Changing an antibody Fv against a GntR family regulator, residue by residue

The starting design is an antibody Fv that sits across two helical stretches of a GntR family transcriptional regulator from Gammaproteobacteria. All structures and binding outcomes here come from a computer model, and none has been measured in the lab.

Target: MNISEKTYQQLKAKIIANELKGAISENELCLELNVSRTPLREALFRLMTEGWIEPSKNKTKTIKPITFSEIRDIFQIRKDIEIMVLNLSWDNQVPQCYQAIKNKIEAGFEQQNTSLLLEADNELHEQLLSDCHNAIVTKTLSFIYDRLRMLRSDKMKSDSIIDSSEEHLKICDGIIARDIEQTREAIAQHVKNSYNRLFSSFQ

Starting design: VH: EVQLVESGGGLVQPGGSLRLSCAASGYTESTFFNNWVRQAPGKGLEWMGWIDAEFRFAIYADSVKGRFTFSLDTSKSTAYLQMNSLRAEDTAVYYCARDYSGDPDDYWGQGTLVTVSS VL: DIQMTQSPSSLSASVGDRVTITCKASQNIYDELAWYQQKPGKAPKALIYSVDALQSGVPYRFSGSGSGTDFTLTISSLQPEDFATYYCQQYFDAFYTFGQGTKVEIK

Numbering runs sequentially along each chain. Target F68 is surrounded by heavy F33 and W50 and light A94 and Y96, while heavy D99 forms a salt bridge with target R72. On the other helix, heavy D52, F55 and F57 gather around target Y195. Light Y30, E32 and F92 cover target P65 through S69. Each mutant is made from, and compared with, the working design, meaning the best one so far.

The first mutant combines heavy T31D and light E32Q. Heavy T31 rests against target Q76, and light E32 lies on target T67 and hydrogen bonds to S69. Predicted binding is about the same, so neither change is kept. Heavy D31 still meets Q76, and light Q32 keeps the T67 contact but loses the hydrogen bond. Either that bond matters little here or the changes offset each other.

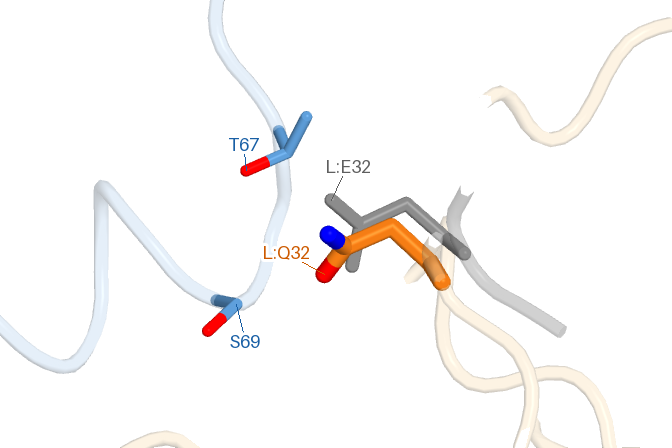
Light E32Q beside target T67 and S69, with the old side chain in gray, the new one in orange and target residues in blue. Dashes in these pictures mark polar contacts in a single prediction; a bond that most other predictions lack is treated as absent in the text.

Next come heavy F57T and light Y30V, replacing rings that lie on target Y195 and F199 and on target P65, respectively. The calculation has no real preference, and the working design stays. Heavy T57 holds both contacts and adds a hydrogen bond to target N196, while light V30 reaches target P65 and T67. Smaller branched side chains seem able to stand in for these rings.

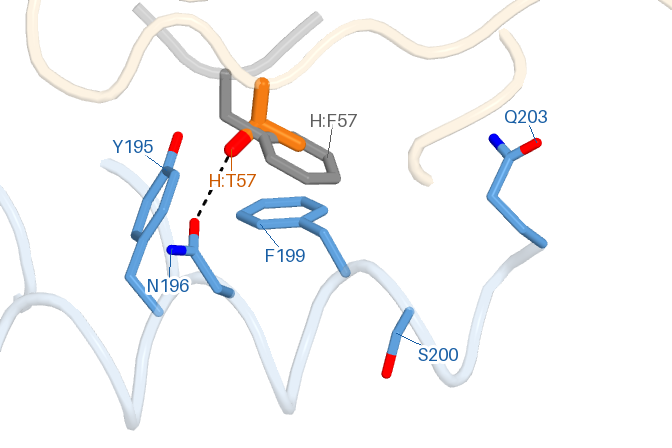
Heavy F57T with target Y195, N196, F199, S200 and Q203.

Heavy F33Y is paired with heavy F57G. F33 sits against target F68 and R72, and F57 against target Y195 and F199. This mutant is predicted to bind worse. Y33 keeps R72 but loses F68, and G57 hardly reaches its former partners. Thinner cover over the target's aromatic rings is a plausible cause, though either change could be responsible.

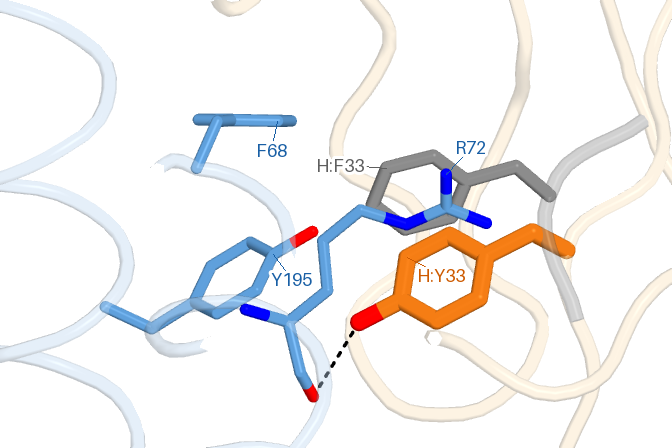
Heavy F33Y with target F68, R72 and Y195.

Heavy T31H and S101N alter residues that both touch target Q76. Affinity is expected to stay roughly level, and the pair is set aside. H31 still lies against Q76, whereas N101 has no lasting contact with the target, which suggests that the S101 contact is dispensable in this combination.

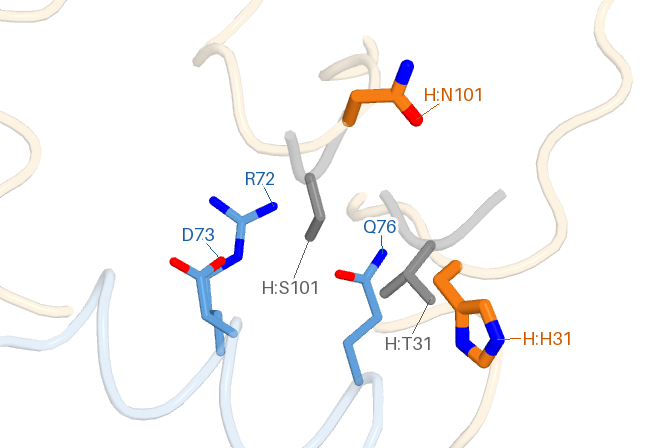
Heavy S101N and T31H near target R72, D73 and Q76.

Heavy T31D now appears alone, again replacing the threonine on target Q76. It is disfavored by the calculation. D31 keeps that contact, but across the interface light E32 loses its hydrogen bond to target S69. The added negative charge may shift the fit. Since the same change was neutral alongside light E32Q, which removes a negative charge, its cost appears to depend on context.

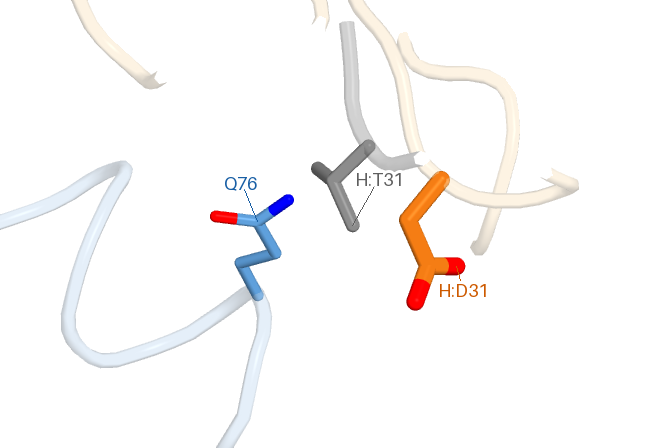
Heavy T31D beside target Q76.

Heavy F32G and light Y91E replace aromatics that only graze target R72 and F68, respectively. The mutant is far less likely to bind, by the model. It yields no reliable bound arrangement, so there are no new contacts to read. These rings may support the binding loops from within, a job that flexible glycine or charged glutamate would do poorly.

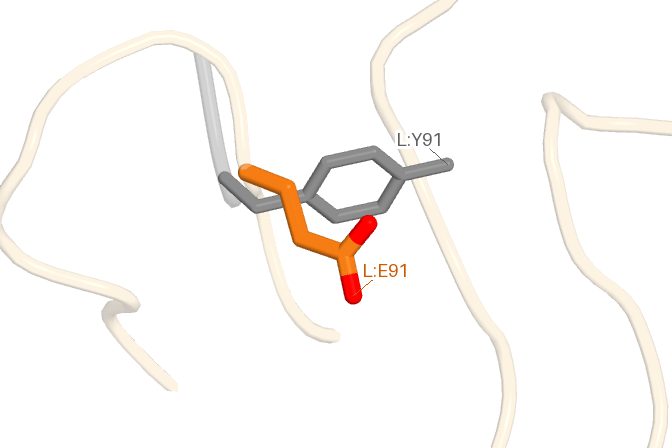
Light Y91E, with no target residue close enough to draw.

Heavy I59V trims a side chain that just brushes target F199 and Q203. The change is expected to reduce affinity. V59 retains only a faint touch on Q203. The missing methyl group may help fill the space near F199, although such marginal contacts make a thin explanation.

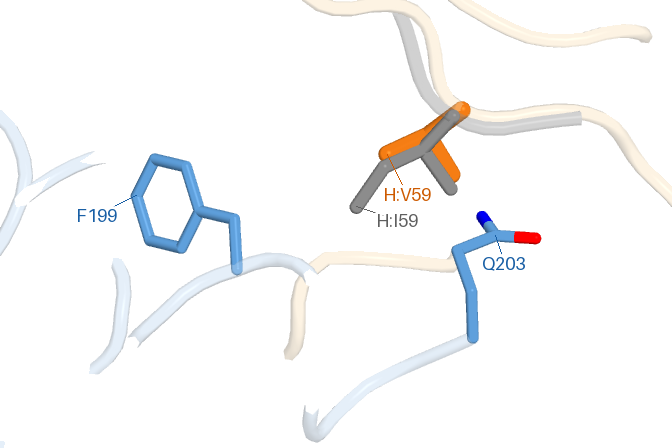
Heavy I59V with target F199 and Q203.

Heavy E54D and F55W come together. E54 is barely in reach of target K79, and F55 lies on target K192 and Y195. The pair is predicted to bind worse. D54 now skims target Q76 instead, and W55 adds target V191 to the existing contacts. The larger ring may fit awkwardly, or the shorter acid may be too far from K79; the extra contact does not rescue the pair.

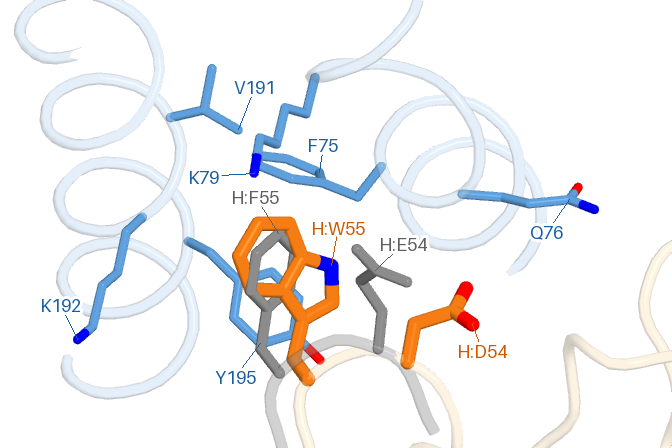
Heavy F55W and E54D among target F75, Q76, K79, V191, K192 and Y195.

Heavy T31E puts a longer acid in place of the threonine touching target Q76. The calculation strongly disfavors it, and the model cannot place the Fv with confidence. Both acids have now fared badly as lone changes, while histidine was tolerated in a pair, so charge looks a likelier problem than size alone.

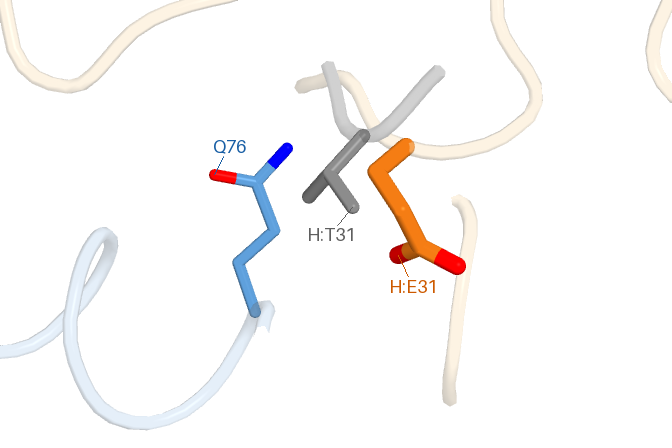
Heavy T31E beside target Q76.

Light D31K reverses the charge of a residue with no stable target contact. It is expected to enhance affinity, and this mutant becomes the working design. K31 makes no stable contact either, so the contacts do not explain the gain. Longer-range electrostatics or an effect on the loop's shape are possibilities.

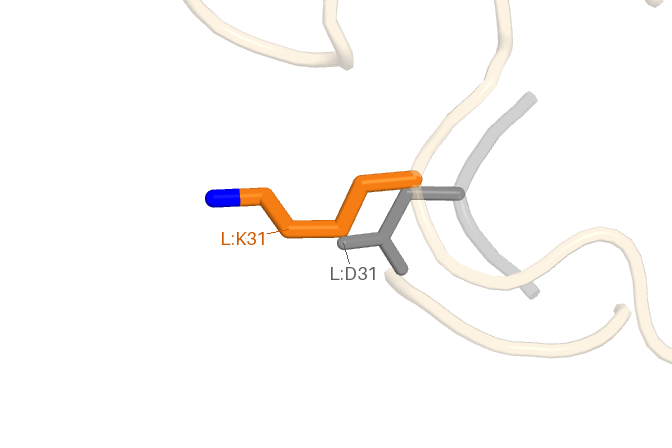
Light D31K, with no target residue within drawing range.

Heavy F32Y adds a hydroxyl to a ring that, in the working design, stays clear of the target. Predicted binding is essentially unchanged, and F32 is retained. Y32 also stays clear, and the backbone of heavy A58 loses its hydrogen bond to target Q203 at no evident cost. Tolerance of another ring fits a structural role for this position.

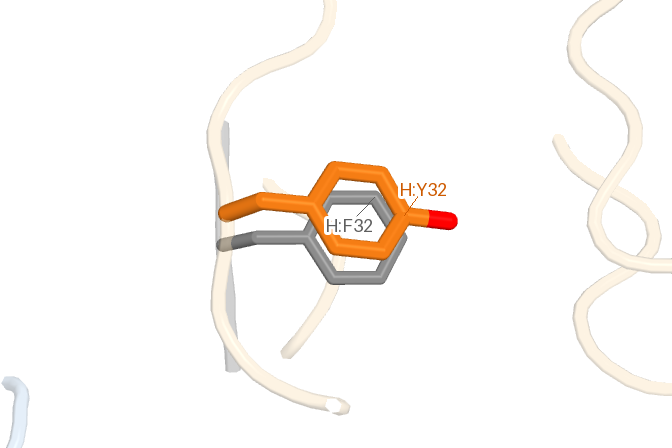
Heavy F32Y, with no target residue near enough to show.

Heavy F57D is combined with light F92H. Heavy F57 currently lies on target F199 and S200. Light F92 covers target P65 and T67, and its backbone hydrogen bonds to that of target F68. The mutant is predicted to bind far worse, with no dependable placement on the target. A charge against F199 could be costly where threonine was tolerated, but the more polar ring at light 92 may be as much to blame.

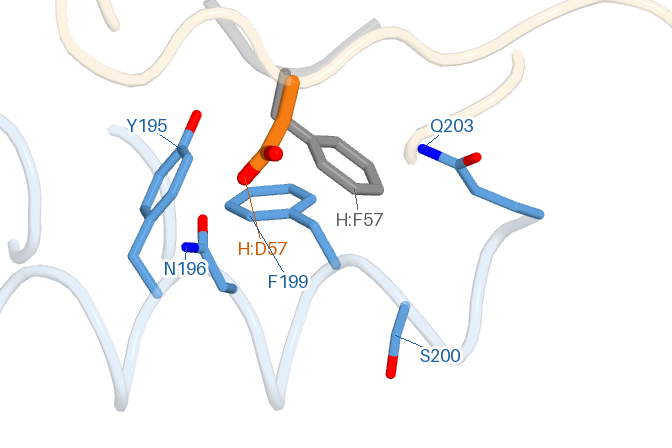
Heavy F57D with target Y195, N196, F199, S200 and Q203.

Light A94P and Y96F both alter the third light loop. A94 touches target F68 and F202, while Y96 lies against F68 and now also hydrogen bonds to target R72. This mutant is more likely to bind, by the model, and becomes the working design. P94 adds target F199 to its contacts, and F96 keeps F68 while giving up the hydrogen bond. Heavy F55 also gains target V191, and heavy F57 regains target Y195. Proline may stiffen the loop while both changes offer nonpolar surface to the target's phenylalanines, but their shares cannot be separated.

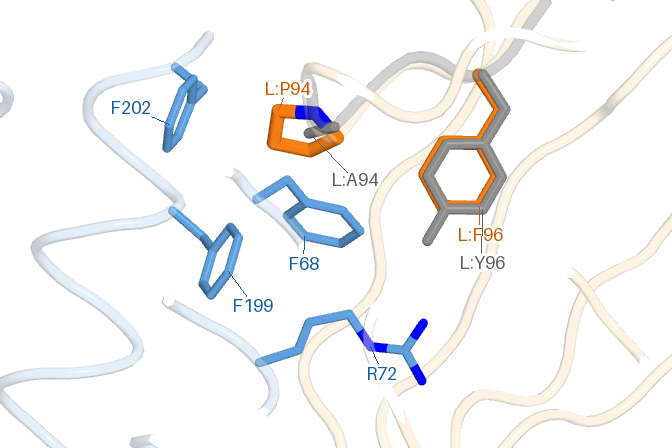
Light A94P and Y96F with target F68, R72, F199 and F202.

Heavy F33L comes with heavy D103P. F33 contacts target F68 and R72, and D103 has no persistent target contact. The pair is favored by the calculation and is carried forward. L33 keeps both contacts, unlike the earlier tyrosine, and heavy I59 settles against target Q203. P103 stays off the target. Leucine may fit more comfortably, or proline may help by shaping the third heavy loop and removing a negative charge.

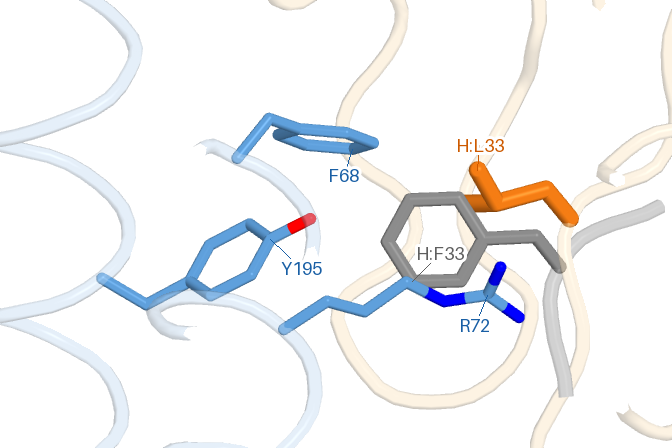
Heavy F33L with target F68, R72 and Y195.

Heavy D52V replaces an aspartate that both rests on target Y195 and hydrogen bonds to it. The change is expected to reduce affinity and is not kept. V52 has no lasting target contact. Heavy F55 also loses target F75, heavy F57 loses Y195, and heavy I59 loses target Q203. A new salt bridge from heavy E54 to target K79 and a hydrogen bond from the heavy G102 backbone to target R72 do not compensate. D52 probably helps position the whole second heavy loop.

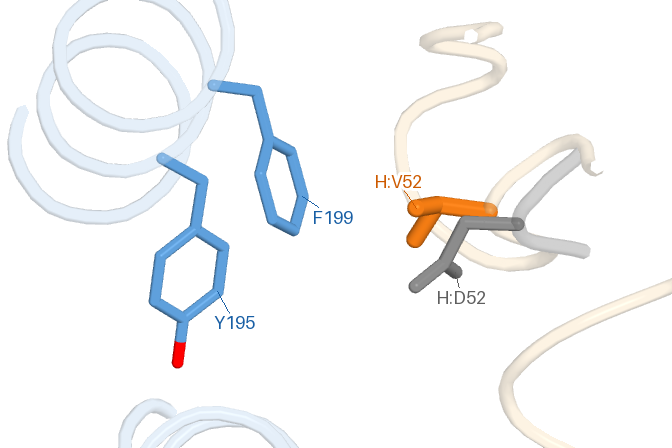
Heavy D52V beside target Y195 and F199.

The best design overall carries heavy F33L and D103P with light D31K, A94P and Y96F. It is predicted to bind far better than the starting design, and the model is confident in its interface.

Final design: VH: EVQLVESGGGLVQPGGSLRLSCAASGYTESTFLNNWVRQAPGKGLEWMGWIDAEFRFAIYADSVKGRFTFSLDTSKSTAYLQMNSLRAEDTAVYYCARDYSGPPDDYWGQGTLVTVSS VL: DIQMTQSPSSLSASVGDRVTITCKASQNIYKELAWYQQKPGKAPKALIYSVDALQSGVPYRFSGSGSGTDFTLTISSLQPEDFATYYCQQYFDPFFTFGQGTKVEIK

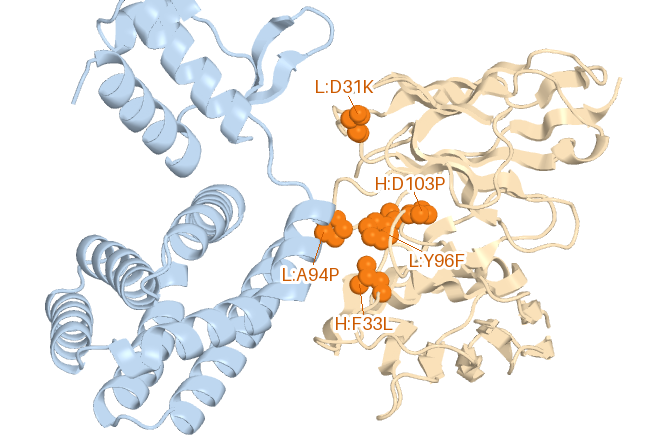
The final complex, with the target in pale blue, the binder in pale orange and the side chains that differ from the start as orange spheres.

For this target, the predictions favor nonpolar cover over F68, F199 and F202, supplied by heavy L33 and W50 and light P94, F95 and F96. Around target Y195, they favor the hydrogen bond from heavy D52, flanked by heavy F55 and a residue at heavy 57 that keeps contact, such as phenylalanine or threonine. Isoleucine is preferred to valine at heavy 59. The salt bridge from heavy D99 to target R72 persists, though it was never tested by a change. At the edges, neutral threonine suits heavy 31 beside target Q76, and lysine is preferred to aspartate at light 31.

The predictions argue against acids at heavy 31 and valine at heavy 52. On the weaker evidence of paired changes, they also argue against glycine or aspartate at heavy 57, tyrosine at heavy 33, tryptophan at heavy 55, histidine at light 92, and removing the rings at heavy 32 and light 91, even though those rings scarcely meet the target.